Scientist: The target is a zinc finger CGNR domain-containing protein from Actinomycetes.

Target sequence: MVTTPDEDVLLALLNTTPMVAGERTDVLADPARALAWLDRQSGAPGRDEDFEFLRATRDCLQQLISEGTGLAALAPALVGVSYRAAVGDNGITWELTLPTTRGVAARAVVAWDALERRSPGRIRPCENTAECSLFLIDHSKGNSARWCSMAGCGNRMKVRRHYERQRAAKCAD

Starting nanobody, numbered sequentially along the chain: QVQLQESGGGLVQAGGSLRLSCAVSGITFSGLYMYWYRQAPGKQRELVAIIGRYGATDYADSAKGRFTISRDNTKNTVYLQMDNLKPEDTAVYYCNARQGTGDYWGQGTQVTVSS

Modelled complex:
Amino acid sequence: MVTTPDEDVLLALLNTTPMVAGERTDVLADPARALAWLDRQSGAPGRDEDFEFLRATRDCLQQLISEGTGLAALAPALVGVSYRAAVGDNGITWELTLPTTRGVAARAVVAWDALERRSPGRIRPCENTAECSLFLIDHSKGNSARWCSMAGCGNRMKVRRHYERQRAAKCAD
Amino acid sequence: QVQLQESGGGLVQAGGSLRLSCAVSGITFSGLYMYWYRQAPGKQRELVAIIGRYGATDYADSAKGRFTISRDNTKNTVYLQMDNLKPEDTAVYYCNARQGTGDYWGQGTQVTVSS
Repeated sequence: MVTTPDEDVLLALLNTTPMVAGERTDVLADPARALAWLDRQSGAPGRDEDFEFLRATRDCLQQLISEGTGLAALAPALVGVSYRAAVGDNGITWELTLPTTRGVAARAVVAWDALERRSPGRIRPCENTAECSLFLIDHSKGNSARWCSMAGCGNRMKVRRHYERQRAAKCAD
Repeated sequence: QVQLQESGGGLVQAGGSLRLSCAVSGITFSGLYMYWYRQAPGKQRELVAIIGRYGATDYADSAKGRFTISRDNTKNTVYLQMDNLKPEDTAVYYCNARQGTGDYWGQGTQVTVSS
């Protein structure tokens, strides 16, 4: 099982459209909020990320995960993505080269593909579709998780309260 | 209406093989994640194998090396080839399909492995 920093970036990107006060929002639609979001991501590139493209890539990934359609629409995010062999201290390494303005979008797509190959059927939208637009990655043996987190939608569905604090790994809670 | 129909179960001696099939209708098959689960009497249902939309597979430890999941999108069918069967493989085997929040189950097929 691999819970890489890029898997965390993928999930964070998918969850940039949370429901707030009954309405779907978009963290990436406002430049200041988008930059703040970017600064929180592991291995974040500089301030030149193309957020319009990032939003489009996010929307494609959300559709692909939810509906199983639109794989071809991810192709633009892979332009300029390559692996290069290098000699490092511990032998030959394969280094991912990412475009400067689309690095986060590319990382998310590559992370989705890696997850799909290694652990198919683990990523899905939260089942509380009336109140939640978040996604989860289920690493459990049973592969039966229904909610983005127990503290969030799990608590709402069972009329119980437990966690009100936000954490980076919310769906792991 | 989404329907999953398992077939290919039966009685087999230890060391033998069976091939289960699950035919799917009422939904676009190529977008589905397909799963096999099993449940022995008095035990919890357990995951056996997964196959993704693009053919990637994953197996429970009890199935690795002996069972093979595959799919044929032209026939809307997923398969579980079970080789070197053991009495502890005796269970009802269930086909499961998921897409988004959709979660669909077949009625199951009995596999009985005699010693």

Colleague: All structures and effects of sequence changes here are inferred from computed predictions, not measured.

Scientist: Does Y35N+G100D give stronger predicted binding than the starting parent?

Colleague: No, predicted binding weakens. In CDR1, Y35 hydrogen-bonds to the backbone of target G121, whereas the shorter asparagine only grazes target N143. In CDR3, D100 rests against target S66 without glycine's backbone-to-backbone hydrogen bond, and neighbouring Q99 loses target E67. Either change could be responsible.

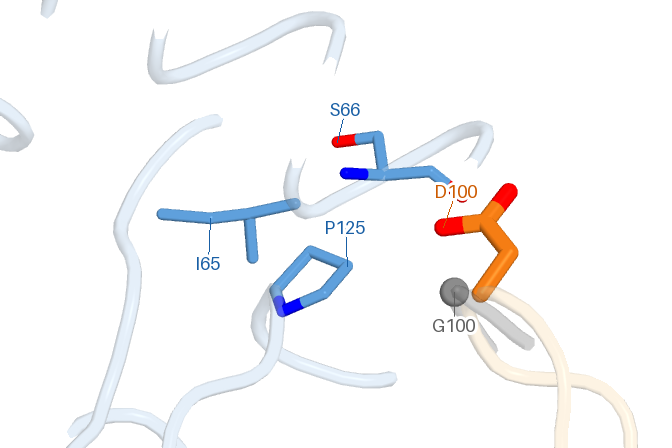
G100D near target I65, S66 and P125, with the old side chain gray, the new one orange and target residues blue. Only one of the repeated predictions is pictured each time, with dashes for its possible hydrogen bonds; the text follows the consensus of the predictions, so the two can differ.

Scientist: True or false: R98E+Q99Y strengthens modelled binding.

Colleague: False; it gets far weaker, and the model finds no reliable pose. In the parent's CDR3, R98 hydrogen-bonds to the backbone of target N143, and Q99 to that of target E67. Glutamate might seem to suit the nearby positive target R124, but it cannot donate arginine's hydrogen bond. Its effect can't be separated from the tyrosine's.

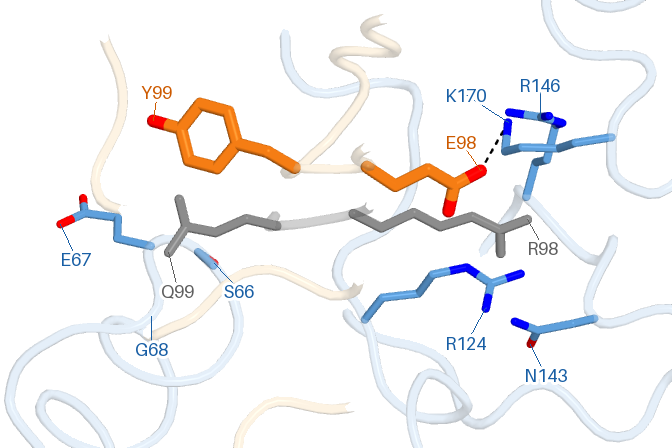
Q99Y and R98E with target S66, E67, R124 and N143.

Scientist: Say whether G100S alone raises predicted binding.

Colleague: It doesn't; it lowers it. Serine touches target S66 but loses the backbone hydrogen bond. Binder Y35 also loses its bond to target G121, and binder T101 leaves target P125. Glycine's flexibility and small size probably help this loop settle against the target.

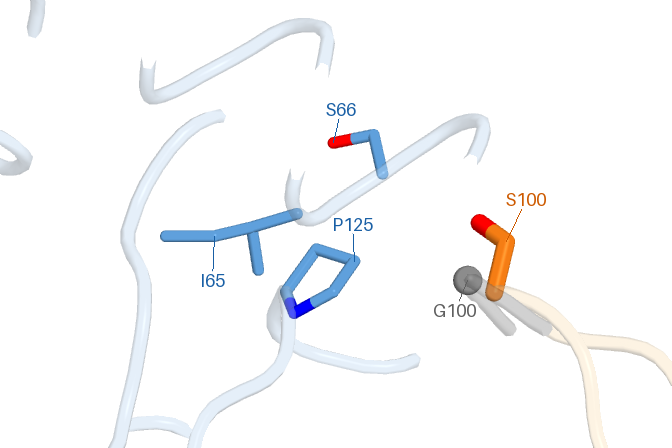
G100S beside target I65, S66 and P125.

Scientist: Would G52V+R98H be expected to bind weaker than the parent, or stronger?

Colleague: Much weaker, most likely, with no dependable placement on the target. G52 in CDR2 just brushes target P120, and a branched valine may crowd the loop. Histidine may also be too short for R98's bond to target N143. Both explanations are inferences.

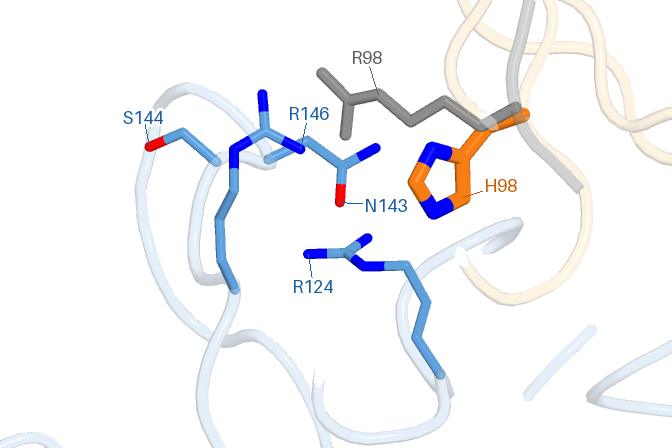
R98H near target R124, N143, S144 and R146.

Scientist: Any predicted binding penalty from Y54W?

Colleague: None, and no bonus either. Y54 in CDR2 lies against target L71 and W112. The larger tryptophan keeps both and adds target L64 and E116. It suits this largely hydrophobic patch, but the extra contact brings no clear gain.

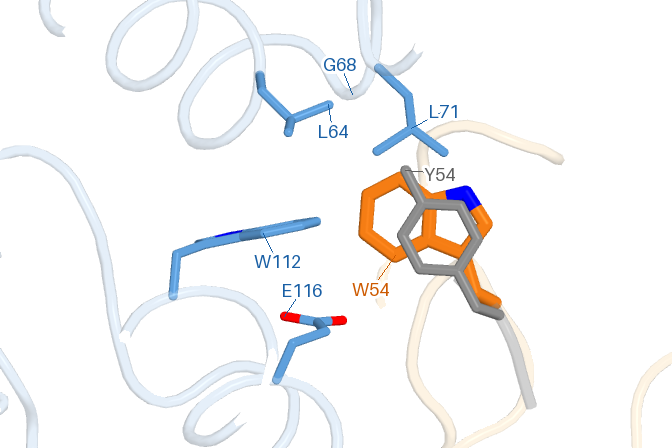
Y54W among target L64, L71, W112 and E116.

Scientist: Does D58E bring stronger predicted binding?

Colleague: No; it is expected to match the parent. This CDR2 position still touches target P120, and glutamate's extra length allows a salt bridge to target R122. The cost of stripping water from both charges may offset their attraction. The parent remains the starting design.

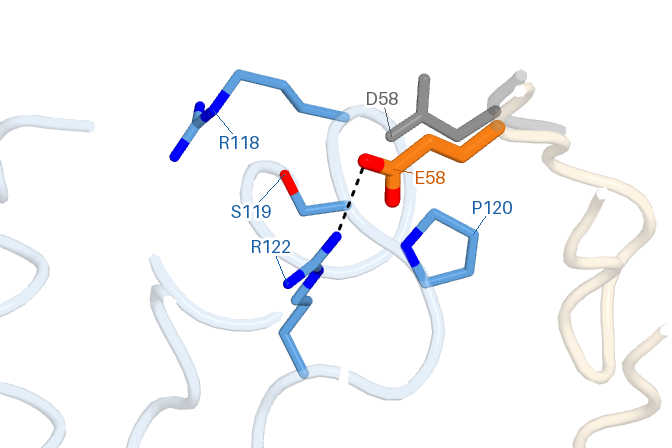
D58E beside target P120 and R122.

Scientist: True or false: Y35A+R53G+A56V+R98Q improves predicted binding.

Colleague: False; it falls sharply. In CDR2, R53 hydrogen-bonds to the backbone of target L64 and I65, and glycine keeps no steady contact. A35 loses the bond to target G121, Q98 the bond to target N143, and V56 holds target R117 but not P120. Binder W112-facing Y54 also comes away from that target tryptophan. The combined losses probably outweigh a new salt bridge from binder D103 to target R146.

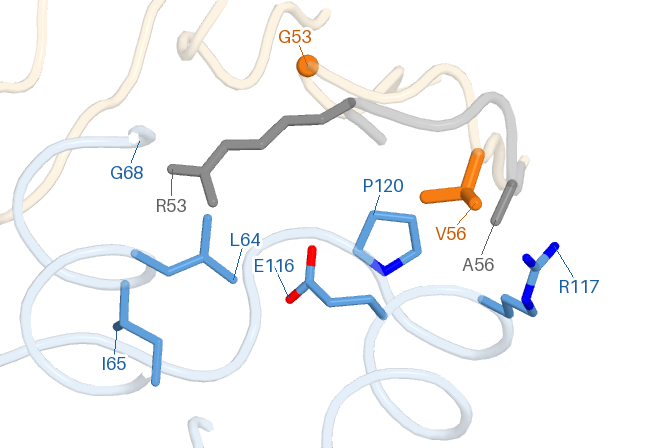
A56V and R53G with target L64, I65, G68, R117 and P120.

Scientist: Say whether D103R raises modelled binding.

Colleague: It does, and this mutant becomes the parent. D103 in CDR3 has no steady target contact. Arginine reaches far enough to form a salt bridge with target E127 and hydrogen bonds to the backbone of target S144 and A145. Those gains apparently outweigh the nearby positive charges of target R124 and R146.

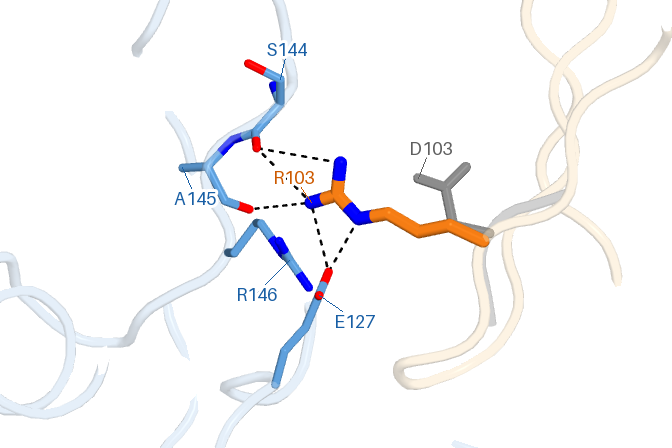
D103R with target E127, S144, A145 and R146.

Scientist: Would G31R+Y54W be predicted to bind weaker than this parent, or stronger?

Colleague: Stronger, most likely, so both changes carry forward. G31 in CDR1 makes no lasting contact, while arginine lies against target T69. W54 again covers target L64, L71, W112 and E116. Its earlier neutral result points toward R31 as the contributor, but the parent now differs, and the two may work together.

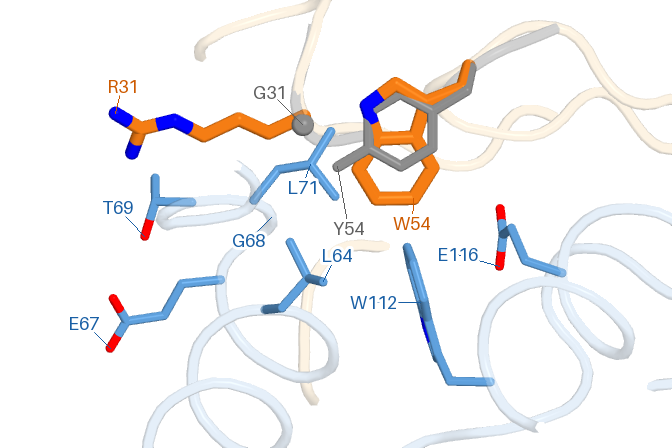
Y54W and G31R with target L64, T69, L71, W112 and E116.

Scientist: Any expected binding penalty from R103D?

Colleague: Yes, a penalty. Restoring aspartate removes the salt bridge to target E127 and the bonds to target S144 and A145, and puts a negative charge near that glutamate. The predictions thus favor arginine here in both backgrounds, and R103 stays.

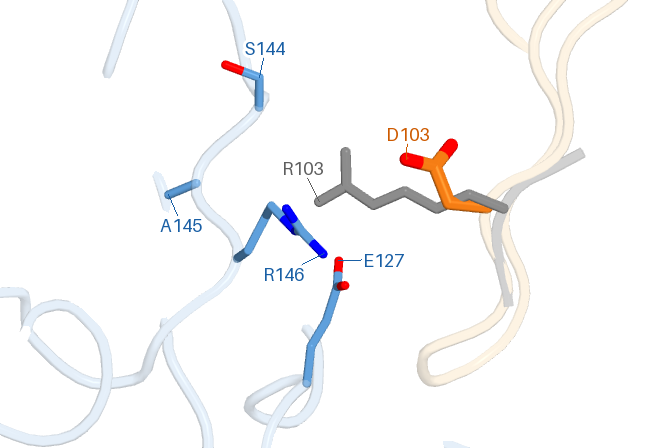
R103D near target E127, S144, A145 and R146.

Scientist: Does G52W+T57Y+R98D+G100F strengthen predicted binding?

Colleague: No, it weakens greatly, and no credible complex emerges. Two glycines become bulky aromatics, T57 at the edge of target P120 grows too, and aspartate cannot donate R98's bond to target N143. Crowding is plausible, but no single change can be blamed.

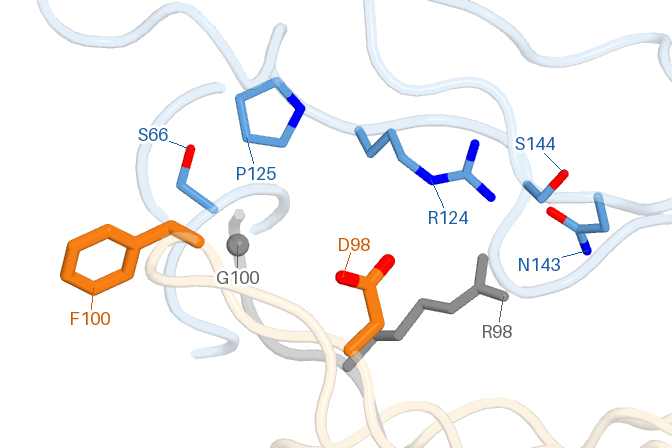
R98D and G100F laid onto the parent's pose, with target S66, R124, P125 and N143.

Scientist: True or false: R31D+I50L+G52I+T101I improves modelled binding.

Colleague: False; it drops steeply, leaving the pose uncertain. In the parent, R31 touches target T69, I50 touches target P120 and N143, and T101 lies along target P125, E127 and T129. Every mutant that enlarges G52 fails to dock reliably, which suggests little room there, though other changes always accompany it.

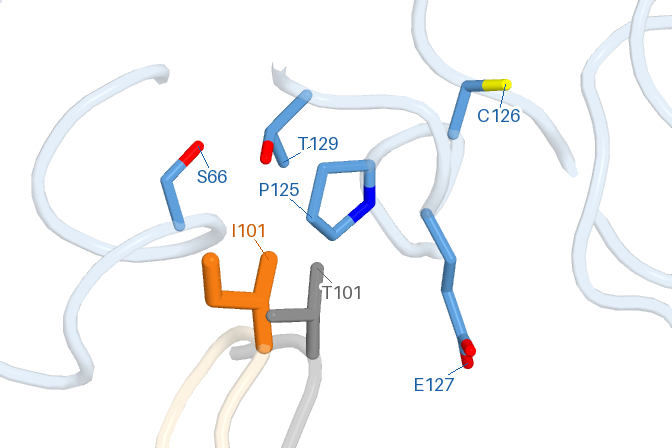
T101I near target P125, C126, E127 and T129.

Scientist: Say whether R31H+I50P+R98F+G100S raises predicted binding.

Colleague: It doesn't; it lowers it. H31 keeps target T69 and adds a bond to the backbone of target E67. However, P50 loses target N143, and F98 leans on target R124 without arginine's hydrogen bond. Binder Y35 trades its bond to target G121 for one to N143. S100 does hydrogen-bond to the backbone of target S66 here, so losing that bond can't explain every setback at this position.

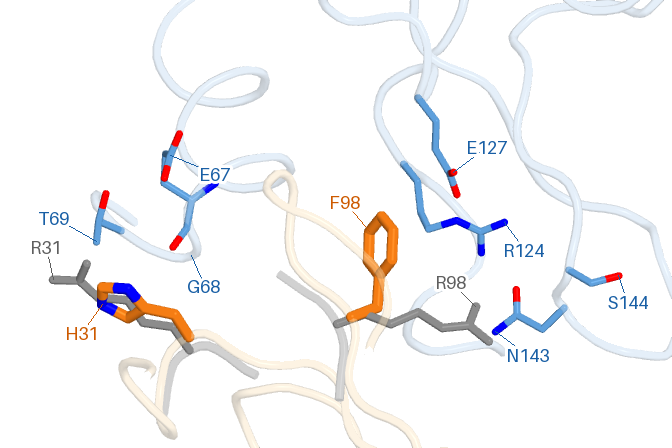
R31H and R98F with target E67, T69, R124 and N143.

Scientist: Would I50V+D58E+T101V+G102S be expected to bind weaker than the parent, or stronger?

Colleague: Stronger, most likely, making it the new parent. E58 forms the salt bridge to target R122. V101 keeps threonine's contacts with target P125, E127 and T129, but with a methyl replacing the hydroxyl. The smaller V50 only skims target P120 and N143, and S102 has no steady contact. Binder R98 moves its hydrogen bond from target N143 to G121, while binder Y35 loses its own to G121. D58E was neutral alone, and the contacts don't reveal which change helps.

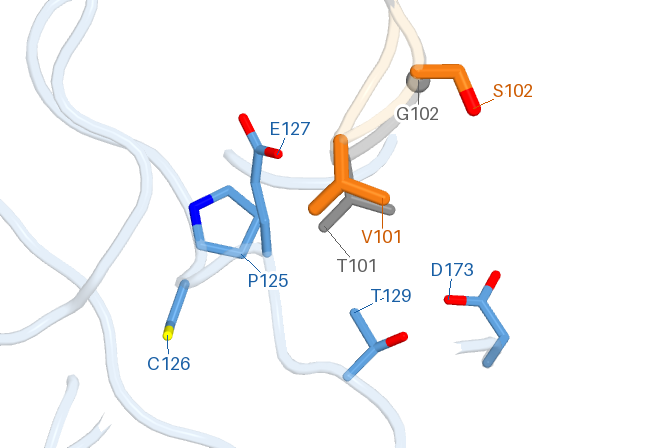
T101V and G102S near target P125, C126, E127 and T129.

Scientist: Any predicted binding penalty from V50W+R53H?

Colleague: Yes, a large one. W50 presses against target P120 and N143 and hydrogen-bonds to P120's backbone, but H53 loses arginine's bonds to target L64 and I65. The pose shifts, binder Y37 and L47 leave target G142, and binder W54 leaves target L64. Tryptophan's bulk, the lost arginine bonds or both could be the cause.

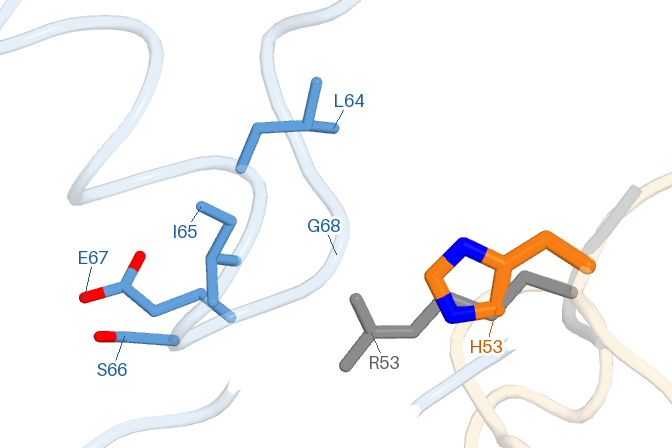
R53H beside target L64, I65 and G68.

Scientist: Which design is best overall?

Colleague: The one carrying G31R+I50V+Y54W+D58E+T101V+G102S+D103R. Its modelled interface is confident, and its predicted binding is far better than the start's.

Final sequence: QVQLQESGGGLVQAGGSLRLSCAVSGITFSRLYMYWYRQAPGKQRELVAVIGRWGATEYADSAKGRFTISRDNTKNTVYLQMDNLKPEDTAVYYCNARQGVSRYWGQGTQVTVSS

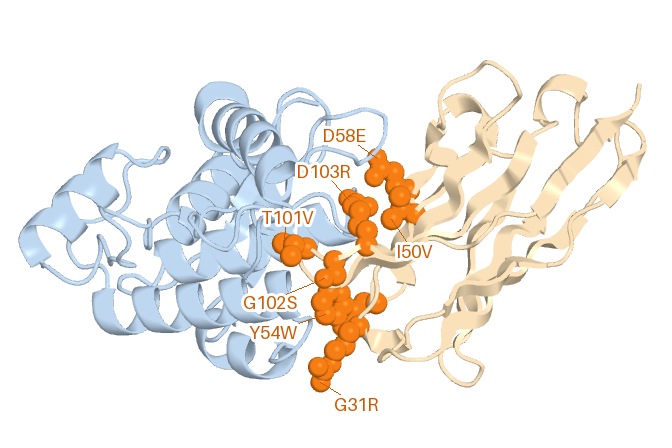
The final complex, with the target pale blue, the binder pale orange and side chains that differ from the start as orange spheres.

Scientist: What does this target want from a binder?

Colleague: The predictions favor long hydrogen-bond donors that reach its exposed backbone. Binder R53 bonds to target L64 and I65, R98 to target G121, and framework Y37 to target G142. Arginine at binder 103 has the clearest support, although its partners vary: in the final design it bonds to target N143, and the E127 salt bridge is no longer seen.

Aromatics carry much of the rest, with binder Y33 on target E116, P120 and G121, and tryptophan or tyrosine at binder 54 on target L71 and W112. Around them, the favored design places R31 on target T69, a small A56 and an acidic E58 by target P120, and V101 along target P125, E127 and T129.

The predictions argue against aspartate at binder 103 and against replacing G100. More tentatively, since these changes only come in combinations, they disfavor enlarging G52, putting tryptophan at 50, or giving up Y35, R53 or R98. An added contact or salt bridge does not by itself guarantee better predicted binding.